# Designing a Binder Against the Hydrogenase Maturation Factor HypA

The target is the hydrogenase maturation factor HypA from Gammaproteobacteria, a protein that helps deliver nickel to hydrogenase enzymes. The binder is a 68-residue minibinder. Every structure and every outcome below was computed, not measured in a laboratory.

Target sequence: MHELSLCQNLIDQLTDLTNTHHAVAVARVEVQVGVLSGVEAQLLQSAFTLARAGTVADAAELITEVTTPRVSCRWCGAESDTPPNNLCCLACDSFDTQLIRGHELILARVELVKNEPLTL

Starting binder sequence: PSRERRKIIYARLQKLAQAGKSEEFRALAEEYHKNGEISDKEFKKINDWADRHFIVIDFKQNGPKRLQ

Predicted structure:
Amino acid sequence: MHELSLCQNLIDQLTDLTNTHHAVAVARVEVQVGVLSGVEAQLLQSAFTLARAGTVADAAELITEVTTPRVSCRWCGAESDTPPNNLCCLACDSFDTQLIRGHELILARVELVKNEPLTL
Amino acid sequence: PSRERRKIIYARLQKLAQAGKSEEFRALAEEYHKNGEISDKEFKKINDWADRHFIVIDFKQNGPKRLQ
Repeated sequence: MHELSLCQNLIDQLTDLTNTHHAVAVARVEVQVGVLSGVEAQLLQSAFTLARAGTVADAAELITEVTTPRVSCRWCGAESDTPPNNLCCLACDSFDTQLIRGHELILARVELVKNEPLTL
Repeated sequence: PSRERRKIIYARLQKLAQAGKSEEFRALAEEYHKNGEISDKEFKKINDWADRHFIVIDFKQNGPKRLQ
């Protein structure tokens, strides 16, 4: 349900991009999915397959890149890669950290194709 | 290459282009170029065409586009 609504919004954006660039179809879409985003990459893939039918993205491949948490420590300034269930600084054990990666759902890259035959 | 061989080369490249497979398209064209089956001039024209046909929008360099 949530992933399907995200894919419908994504396909709307892909349609706008396709029109703006005078293309005819979307070939490839790359999305970054943080483990803390509330979105599961496999569910997003399944929702995209349903939502893309009959749209400019009908034959498009969705590539998902899962990102894991990284924090910045407010106490010591170190950055640490953390598991999602423990966001503490690995350098000083402080829990006073800011999440700087792993919460995002980001459209990273779109590949479009034009309708021109290859001629020399 | 013979006229028939050129038709085969272009048909294979055309199929990859229609499928939107830009990396495979460029790799196959490079292989034909290294093997001497397409000239330097043809290789340049094929790559110039590919740059116009495969449009890439990279949001990482233009600021990430959030989906939620």

The surface the binder covers has three parts. One is a strand of the target, Glu104 to Val113, whose exposed backbone can pair with another strand. Beside it lies a helix face offering Leu6, Leu10, Leu17 and His21. The third is the tail, Lys114 to Leu120, which includes Pro117 and Leu118.

In the starting model, the binder's strand and the loop after it (residues 54 to 68) ran along the target's strand, while its three helices reached toward the tail. Each variant below was built on the best design so far, which at first was the starting design.

## 1. His53Phe + Ile57Phe

His53, at the end of the binder's third helix, packed against target Lys114 and hydrogen-bonded to its backbone. Ile57, on the binder's strand, sat among target Leu17, His21 and Leu112.

The pair was predicted to be harmless but no improvement, so the starting design stayed in place. Phe53 reached Val113, Lys114 and Glu116, and Phe57 added Val110. Both kept their backbone pairing. Larger rings probably fit here, though other contacts nearby were lost, including those of Ile55 with His21 and Leu112.

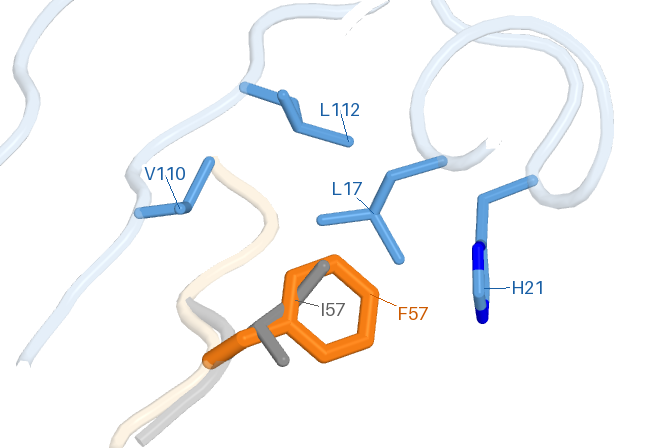
Close-up of Ile57Phe, with the old side chain in gray, the new one in orange and target residues Leu17, His21, Val110 and Leu112 in blue. Each close-up shows one of several predicted models, with close polar atoms joined by dashes; only those that persist from model to model count as bonds in the text.

## 2. Ile46Leu + Lys65Arg

Ile46, on the third helix, only grazed target Leu120. Lys65, in the closing loop, hydrogen-bonded to target Gln13 and paired with the backbone of Leu107.

Predicted affinity was essentially unchanged, and neither swap was kept. Leu46 now packed against Leu120, while Arg65 lost Gln13 but held its backbone pairing with Leu107. That retained pairing may explain why the side chain mattered little.

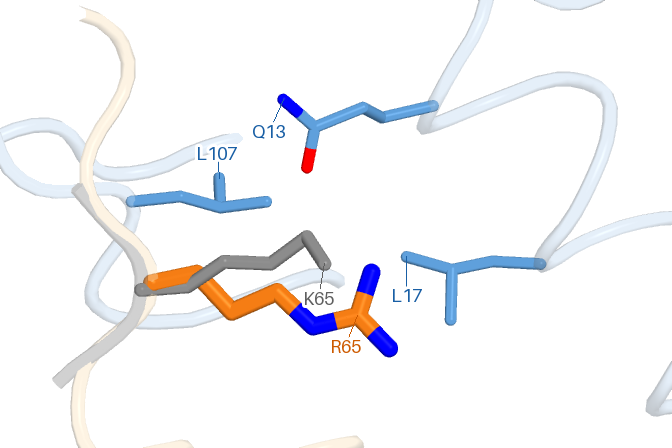
Close-up of Lys65Arg, with target residues Gln13, Leu17 and Leu107.

## 3. Glu42Gln

Glu42, on the third helix, lay against target Leu120. This swap removed its negative charge and changed its size very little.

The variant underperformed the best design so far in silico, and Glu42 was retained. Gln42 had no lasting contact with the target, and on the first helix Tyr10, Leu13 and Gln14 lost their holds on Leu120 and Leu118. New contacts with Ala27 and Glu111 did not make up for this. The model shows a disturbed helix face, but not why the charge should matter.

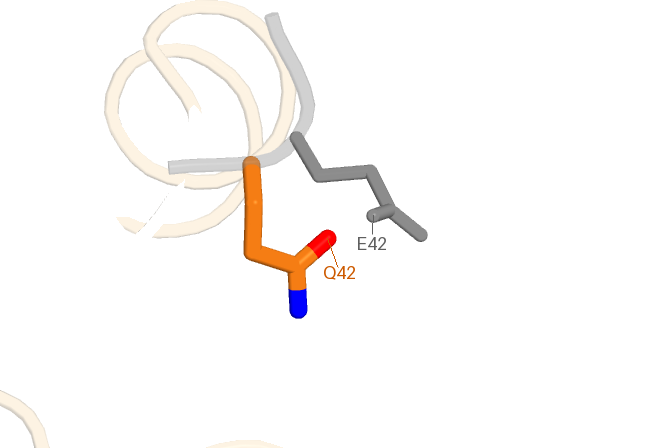
Close-up of Glu42Gln, with the old binder laid onto the new pose and no target residue close enough to be drawn.

## 4. Phe25Ile

Phe25, on the second helix, packed against target Leu118. The swap exchanged an aromatic ring for a smaller, branched side chain.

It was computed to be neutral, so Phe25 remained. Ile25 no longer made steady contact with the target, but Tyr10 moved onto Leu118 and Lys45 hydrogen-bonded to the backbone of Thr119. Those neighbors may have compensated for the missing ring.

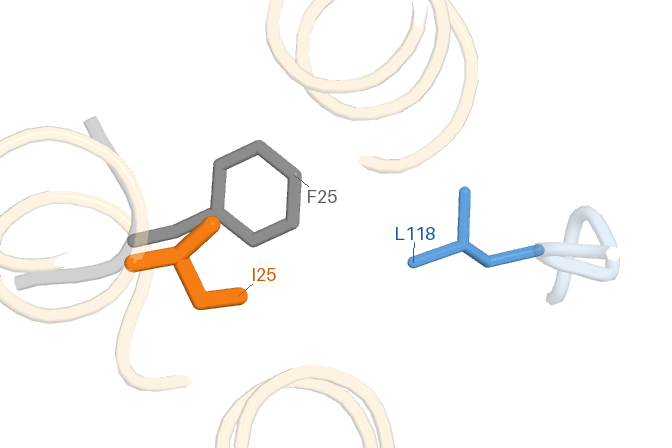
Close-up of Phe25Ile, with target residue Leu118.

## 5. Lys60Arg

Lys60, in the loop after the binder's strand, rested on target Ala108. Arginine preserves the positive charge on a bulkier head group.

No meaningful change in affinity was expected, and Lys60 stayed. Arg60 still covered Ala108, but it also sat near target Arg109, which carries the same charge. With the charge and the main contact both conserved, a similar result is unsurprising.

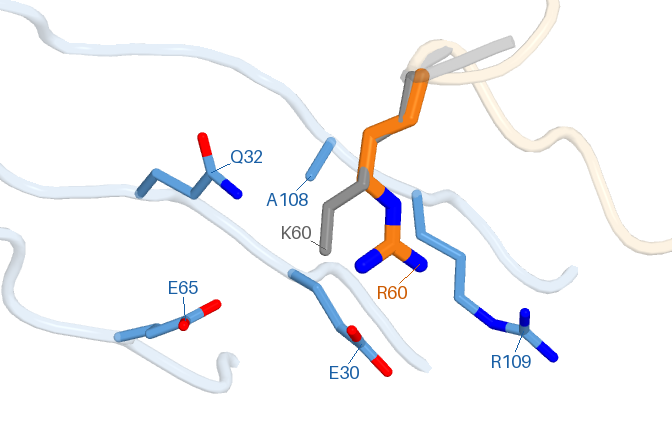
Close-up of Lys60Arg, with target residues Glu30, Gln32, Glu65, Ala108 and Arg109.

## 6. Trp49Leu

Trp49, on the third helix, packed against target Pro117 and Leu118, and its side chain hydrogen-bonded to the backbone of Pro117.

The swap was predicted to be harmful, and Trp49 was kept. Leu49 still met Leu118 but lost both the packing and the hydrogen bond at Pro117. His53 also let go of Lys114. Leucine is smaller than tryptophan and has no polar group to offer, which probably accounts for much of the loss.

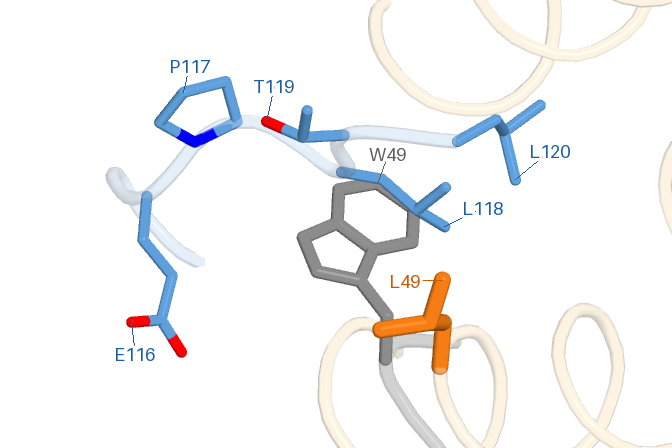
Close-up of Trp49Leu, with target residues Glu116, Pro117, Leu118, Thr119 and Leu120.

## 7. Ile55Val

Ile55, on the binder's strand, packed against target His21, Leu112 and Lys114 and paired with the backbone of Leu112. Valine is one carbon shorter.

In silico the variant neither outperformed nor underperformed the best design so far, so Ile55 stayed. Val55 reproduced every one of those contacts, which suggests that the missing carbon was not essential.

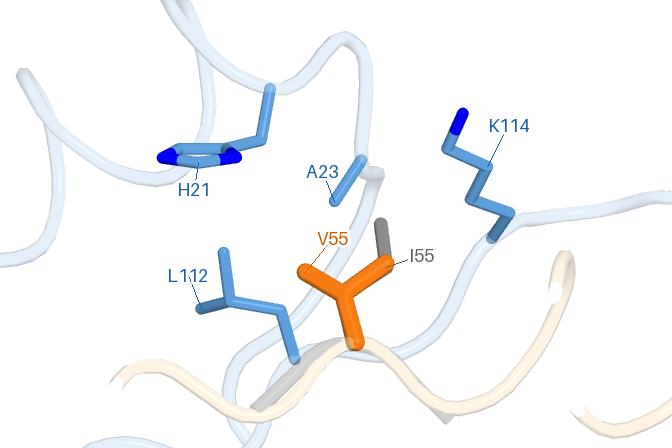
Close-up of Ile55Val, with target residues His21, Ala23, Leu112 and Lys114.

## 8. Gln68Asn

Gln68, the binder's last residue, packed against target Leu105, and its side chain hydrogen-bonded to the backbone of Ser37.

The swap was predicted to be harmless, and Gln68 was retained. The shorter Asn68 lost the bond to Ser37 and kept only a light touch on Leu6 and Leu105. Contacts at this end of the chain apparently contributed little to the prediction.

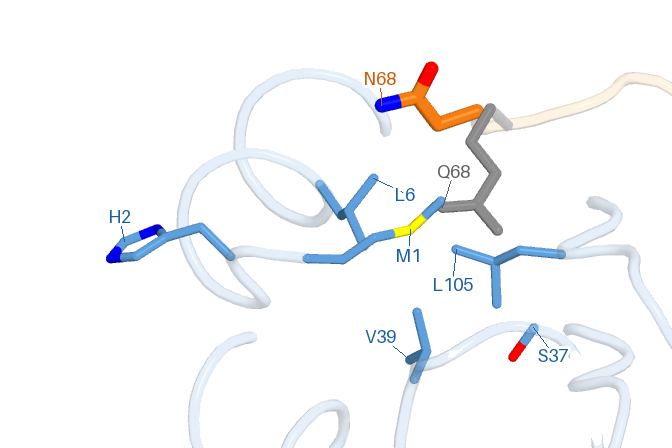
Close-up of Gln68Asn, with target residues Met1, His2, Leu6, Ser37, Val39 and Leu105.

## 9. Tyr10Phe + Arg66Asp

Tyr10, on the first helix, packed against target Leu120. Arg66, in the closing loop, brushed past His103, Glu104, Leu105 and Ile106.

Together the swaps were computed to be neutral, and neither was carried forward. Phe10 stayed on Leu120, so the ring probably matters more to that contact than the hydroxyl. Asp66 kept only slight contact with Leu105 and Ile106, despite its reversed charge.

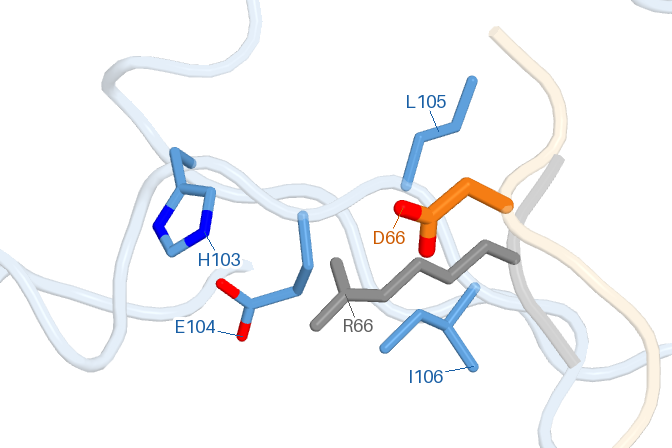
Close-up of Arg66Asp, with target residues His103, Glu104, Leu105 and Ile106.

## 10. Arg52Val + Leu67Ile

Arg52, on the third helix, lightly met target Lys114. Leu67, in the closing loop, packed against Val31, Leu105, Ile106 and Leu107 and paired with the backbone of Leu105.

Predicted affinity was level with that of the best design so far, which was left unaltered. Val52 made only slight contact with Lys114 and Glu116. Ile67 kept all of its predecessor's contacts and added Leu10, as might be expected when one greasy side chain replaces another of equal size.

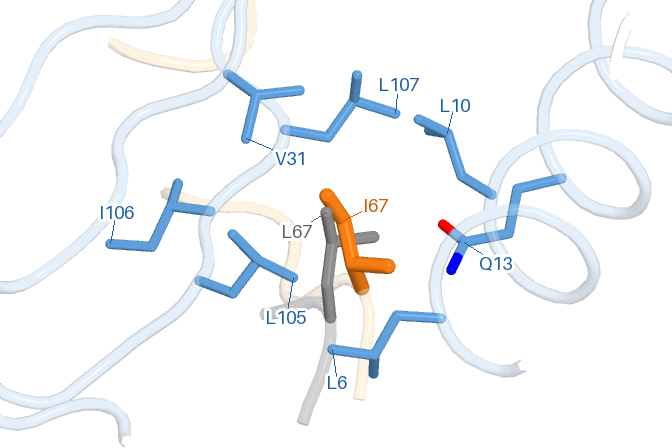
Close-up of Leu67Ile, with target residues Leu6, Leu10, Gln13, Val31, Leu105, Ile106 and Leu107.

## 11. Ser22Arg

Ser22, on the second helix, made only slight contact with target Glu111. The swap brought in a long, positively charged side chain.

It was predicted to be helpful, and Arg22 became part of the best design so far. Yet Arg22 showed no steady contact with the target, and the salt bridge between binder Glu23 and target Arg28 disappeared. The modelled contacts therefore do not explain the gain.

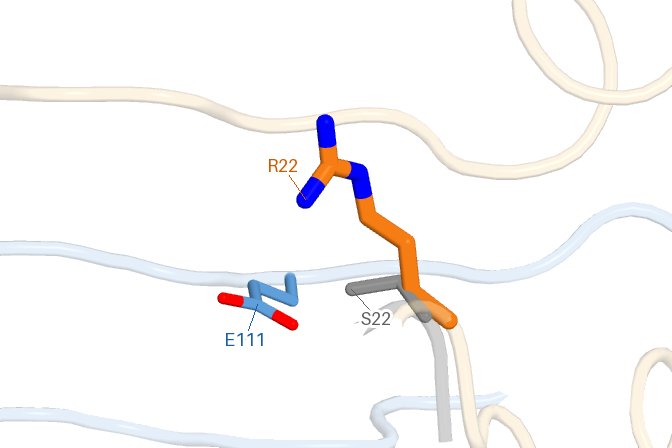
Close-up of Ser22Arg, with target residue Glu111.

## 12. Val56Gly + Leu67Ile

This variant and those that follow carried Arg22. Val56, on the binder's strand, packed against target Arg109. Leu67 held the same greasy contacts as before.

The combination was expected neither to enhance nor to reduce affinity, and both original residues stayed. Gly56 kept slight contact with Arg109, Val110 and Glu111, and Ile67 again gained Leu10. Arg66 formed a salt bridge with Glu104, which may have offset losses elsewhere.

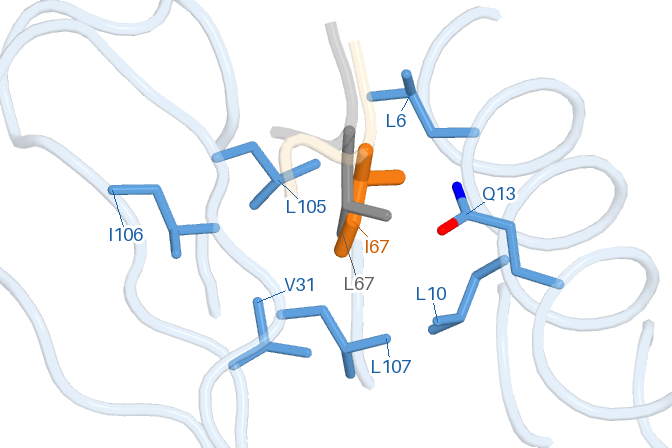
Close-up of Leu67Ile in this second pairing, with target residues Leu6, Leu10, Gln13, Val31, Leu105, Ile106 and Leu107.

## 13. Phe59Tyr

Phe59, in the loop after the strand, packed against target Leu17, Leu107, Ala108 and Val110 and paired with the backbone of Ala108. The swap added a hydroxyl to the ring.

The variant matched the best design so far in silico, and Phe59 was kept. Tyr59 lost Leu17 and Val110 but held Leu107, Ala108 and the backbone pairing. The ring and its pairing were probably enough to hold the site.

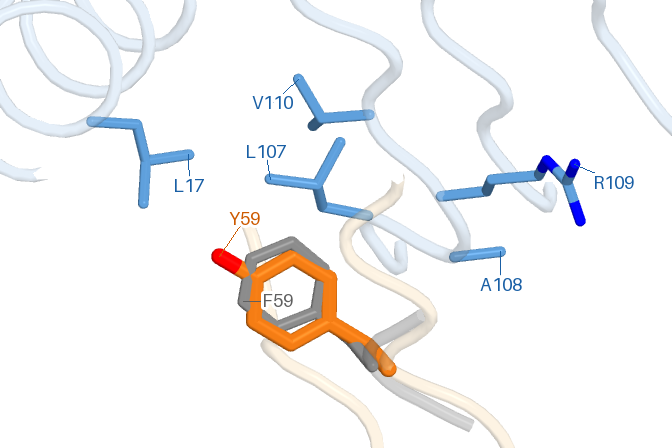
Close-up of Phe59Tyr, with target residues Leu17, Leu107, Ala108, Arg109 and Val110.

## 14. Lys45Tyr + Pro64Leu

Lys45, on the third helix, touched target Leu120 only lightly. Pro64, in the closing loop, packed against Ile106.

The pair was predicted to be harmless, and neither swap was adopted. Tyr45 packed against Leu118 and Thr119 and hydrogen-bonded to the backbone of Thr119, while Leu64 stayed on Ile106. Extra contacts, then, did not translate into higher predicted affinity.

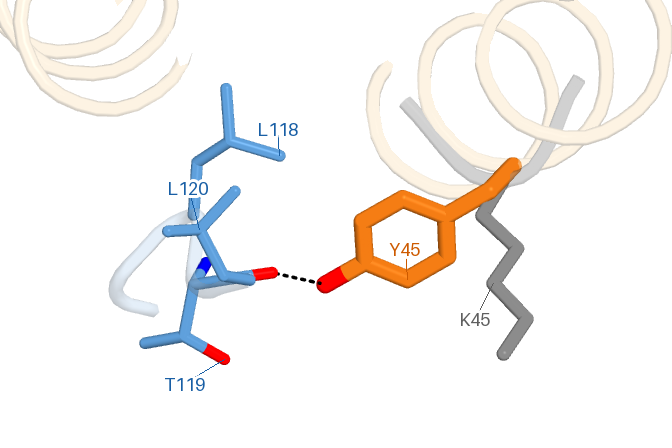
Close-up of Lys45Tyr, with target residues Leu118, Thr119 and Leu120.

## 15. Trp49Tyr + His53Phe

Trp49 still packed against target Pro117 and Leu118 and hydrogen-bonded to the backbone of Pro117. His53 lay on Val113 and Lys114.

Predicted affinity was higher, and both swaps joined Arg22 in the best design so far. Tyr49 kept its packing, added Glu116 and hydrogen-bonded to that residue's backbone. Phe53 also reached Glu116, and Arg52 formed a salt bridge with it. Two well-placed aromatic rings may account for the gain, but the swaps came together and their shares cannot be separated.

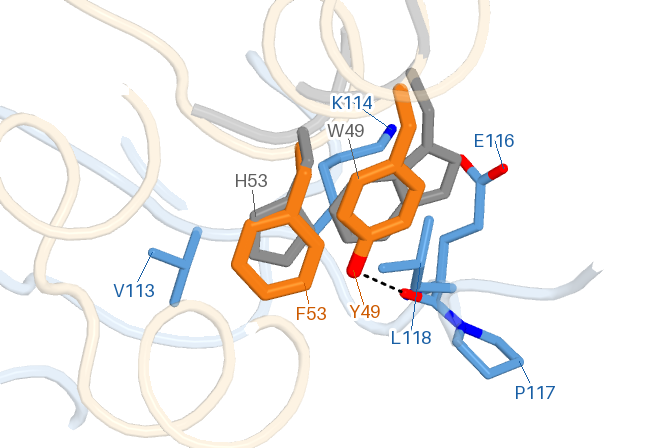
Close-up of Trp49Tyr + His53Phe, with target residues Val113, Lys114, Glu116, Pro117 and Leu118.

## 16. Lys60Arg + Lys65Glu

In the best design so far, Lys60 had no steady contact with the target, and Lys65 held only its backbone pairing with Leu107.

The double swap was computed to be neutral and was set aside. Arg60 formed salt bridges with target Glu30 and Glu65 and packed against Ala108. The binder's new Glu65 kept the pairing with Leu107. Since that pairing runs through the backbone, it could plausibly survive a reversal of side-chain charge.

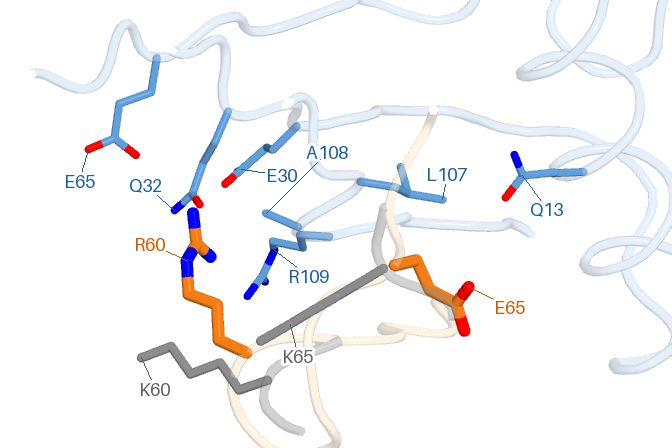
Close-up of Lys60Arg + Lys65Glu, with target residues Gln13, Glu30, Gln32, Glu65, Leu107, Ala108 and Arg109.

## 17. Tyr49Ala

Tyr49 packed against target Glu116, Pro117 and Leu118 and hydrogen-bonded to the backbone of Glu116. Alanine cut the side chain back to a single carbon.

The swap was computed to be strongly unfavorable, with much lower predicted affinity, so Tyr49 stayed. Ala49 kept only a faint touch on Leu118, and Lys45 and Phe54 lost contacts as well. Losing both the ring and its hydrogen bond is the likeliest reason.

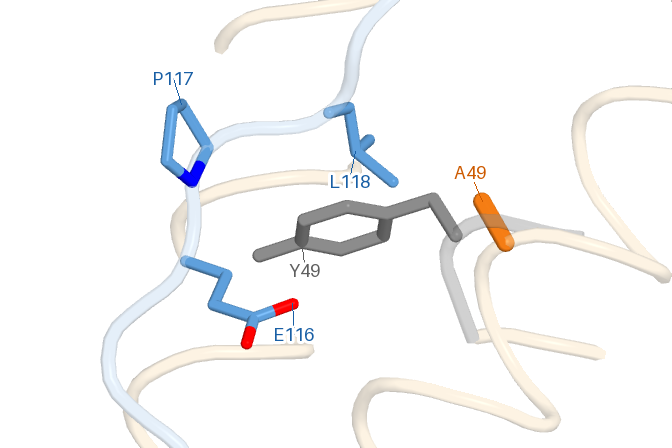
Close-up of Tyr49Ala, with target residues Glu116, Pro117 and Leu118.

## 18. Lys45Arg

Lys45 now hydrogen-bonded to the backbone of target Thr119 and Leu120. Arginine retained the positive charge.

Little change in affinity was expected, and Lys45 remained. Arg45 kept the bond to Thr119 but not the one to Leu120. Holding the charge and one of the two bonds was apparently sufficient.

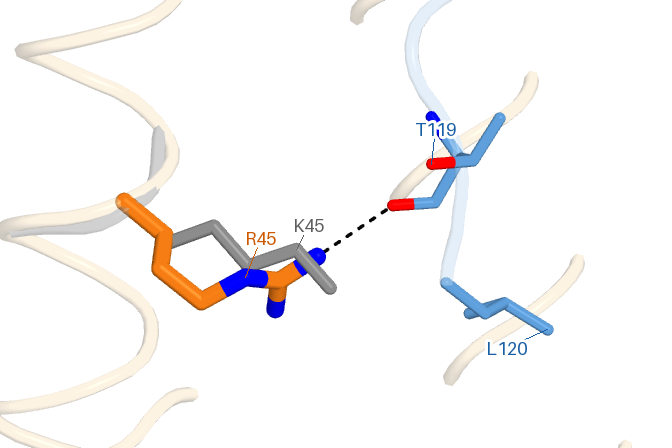
Close-up of Lys45Arg, with target residues Thr119 and Leu120.

## The final design

The best design overall carried Ser22Arg, Trp49Tyr and His53Phe. Its predicted affinity was far higher than that of the starting design, and its modelled interface was confident.

Final binder sequence: PSRERRKIIYARLQKLAQAGKREEFRALAEEYHKNGEISDKEFKKINDYADRFFIVIDFKQNGPKRLQ

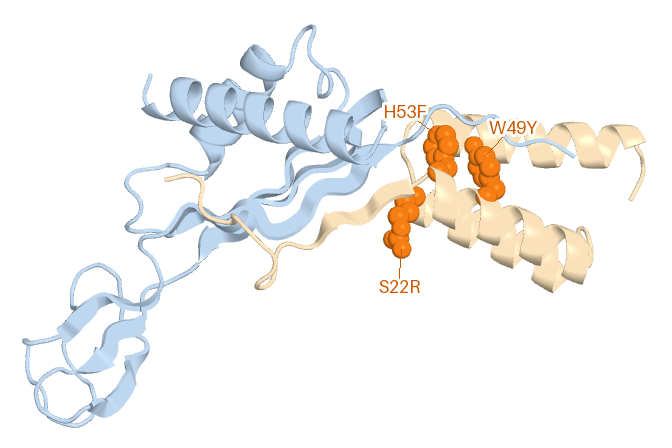
The whole final complex, with the target in pale blue, the binder in pale orange and the side chains that differ from the start as orange spheres.

## What this target wants from a binder

The predictions favor an aromatic residue at binder position 49, able both to pack against target Pro117 and Leu118 and to hydrogen-bond to the tail's backbone. Leucine in place of tryptophan was unfavorable, and alanine in place of tyrosine far more so. Whether tyrosine itself surpasses tryptophan is unsettled, because it arrived with Phe53. Phenylalanine at 53 was neutral in one pairing and part of a gain in another, so it looks compatible rather than proven.

Along the target's strand, the predictions favor backbone pairing backed by greasy side chains at 55, 57, 59 and 67. Conservative changes there were tolerated, although those at 57 and 67 were tested only in combination. Lys60 and Lys65 also appear replaceable, with the changes at 65 likewise tested only in pairs.

Glu42 is best left alone, since even its close relative glutamine was unfavorable. Arg22 is favored, though for reasons the contacts do not reveal. Above all, the predictions advise against shrinking residue 49, and against assuming that every added contact strengthens binding.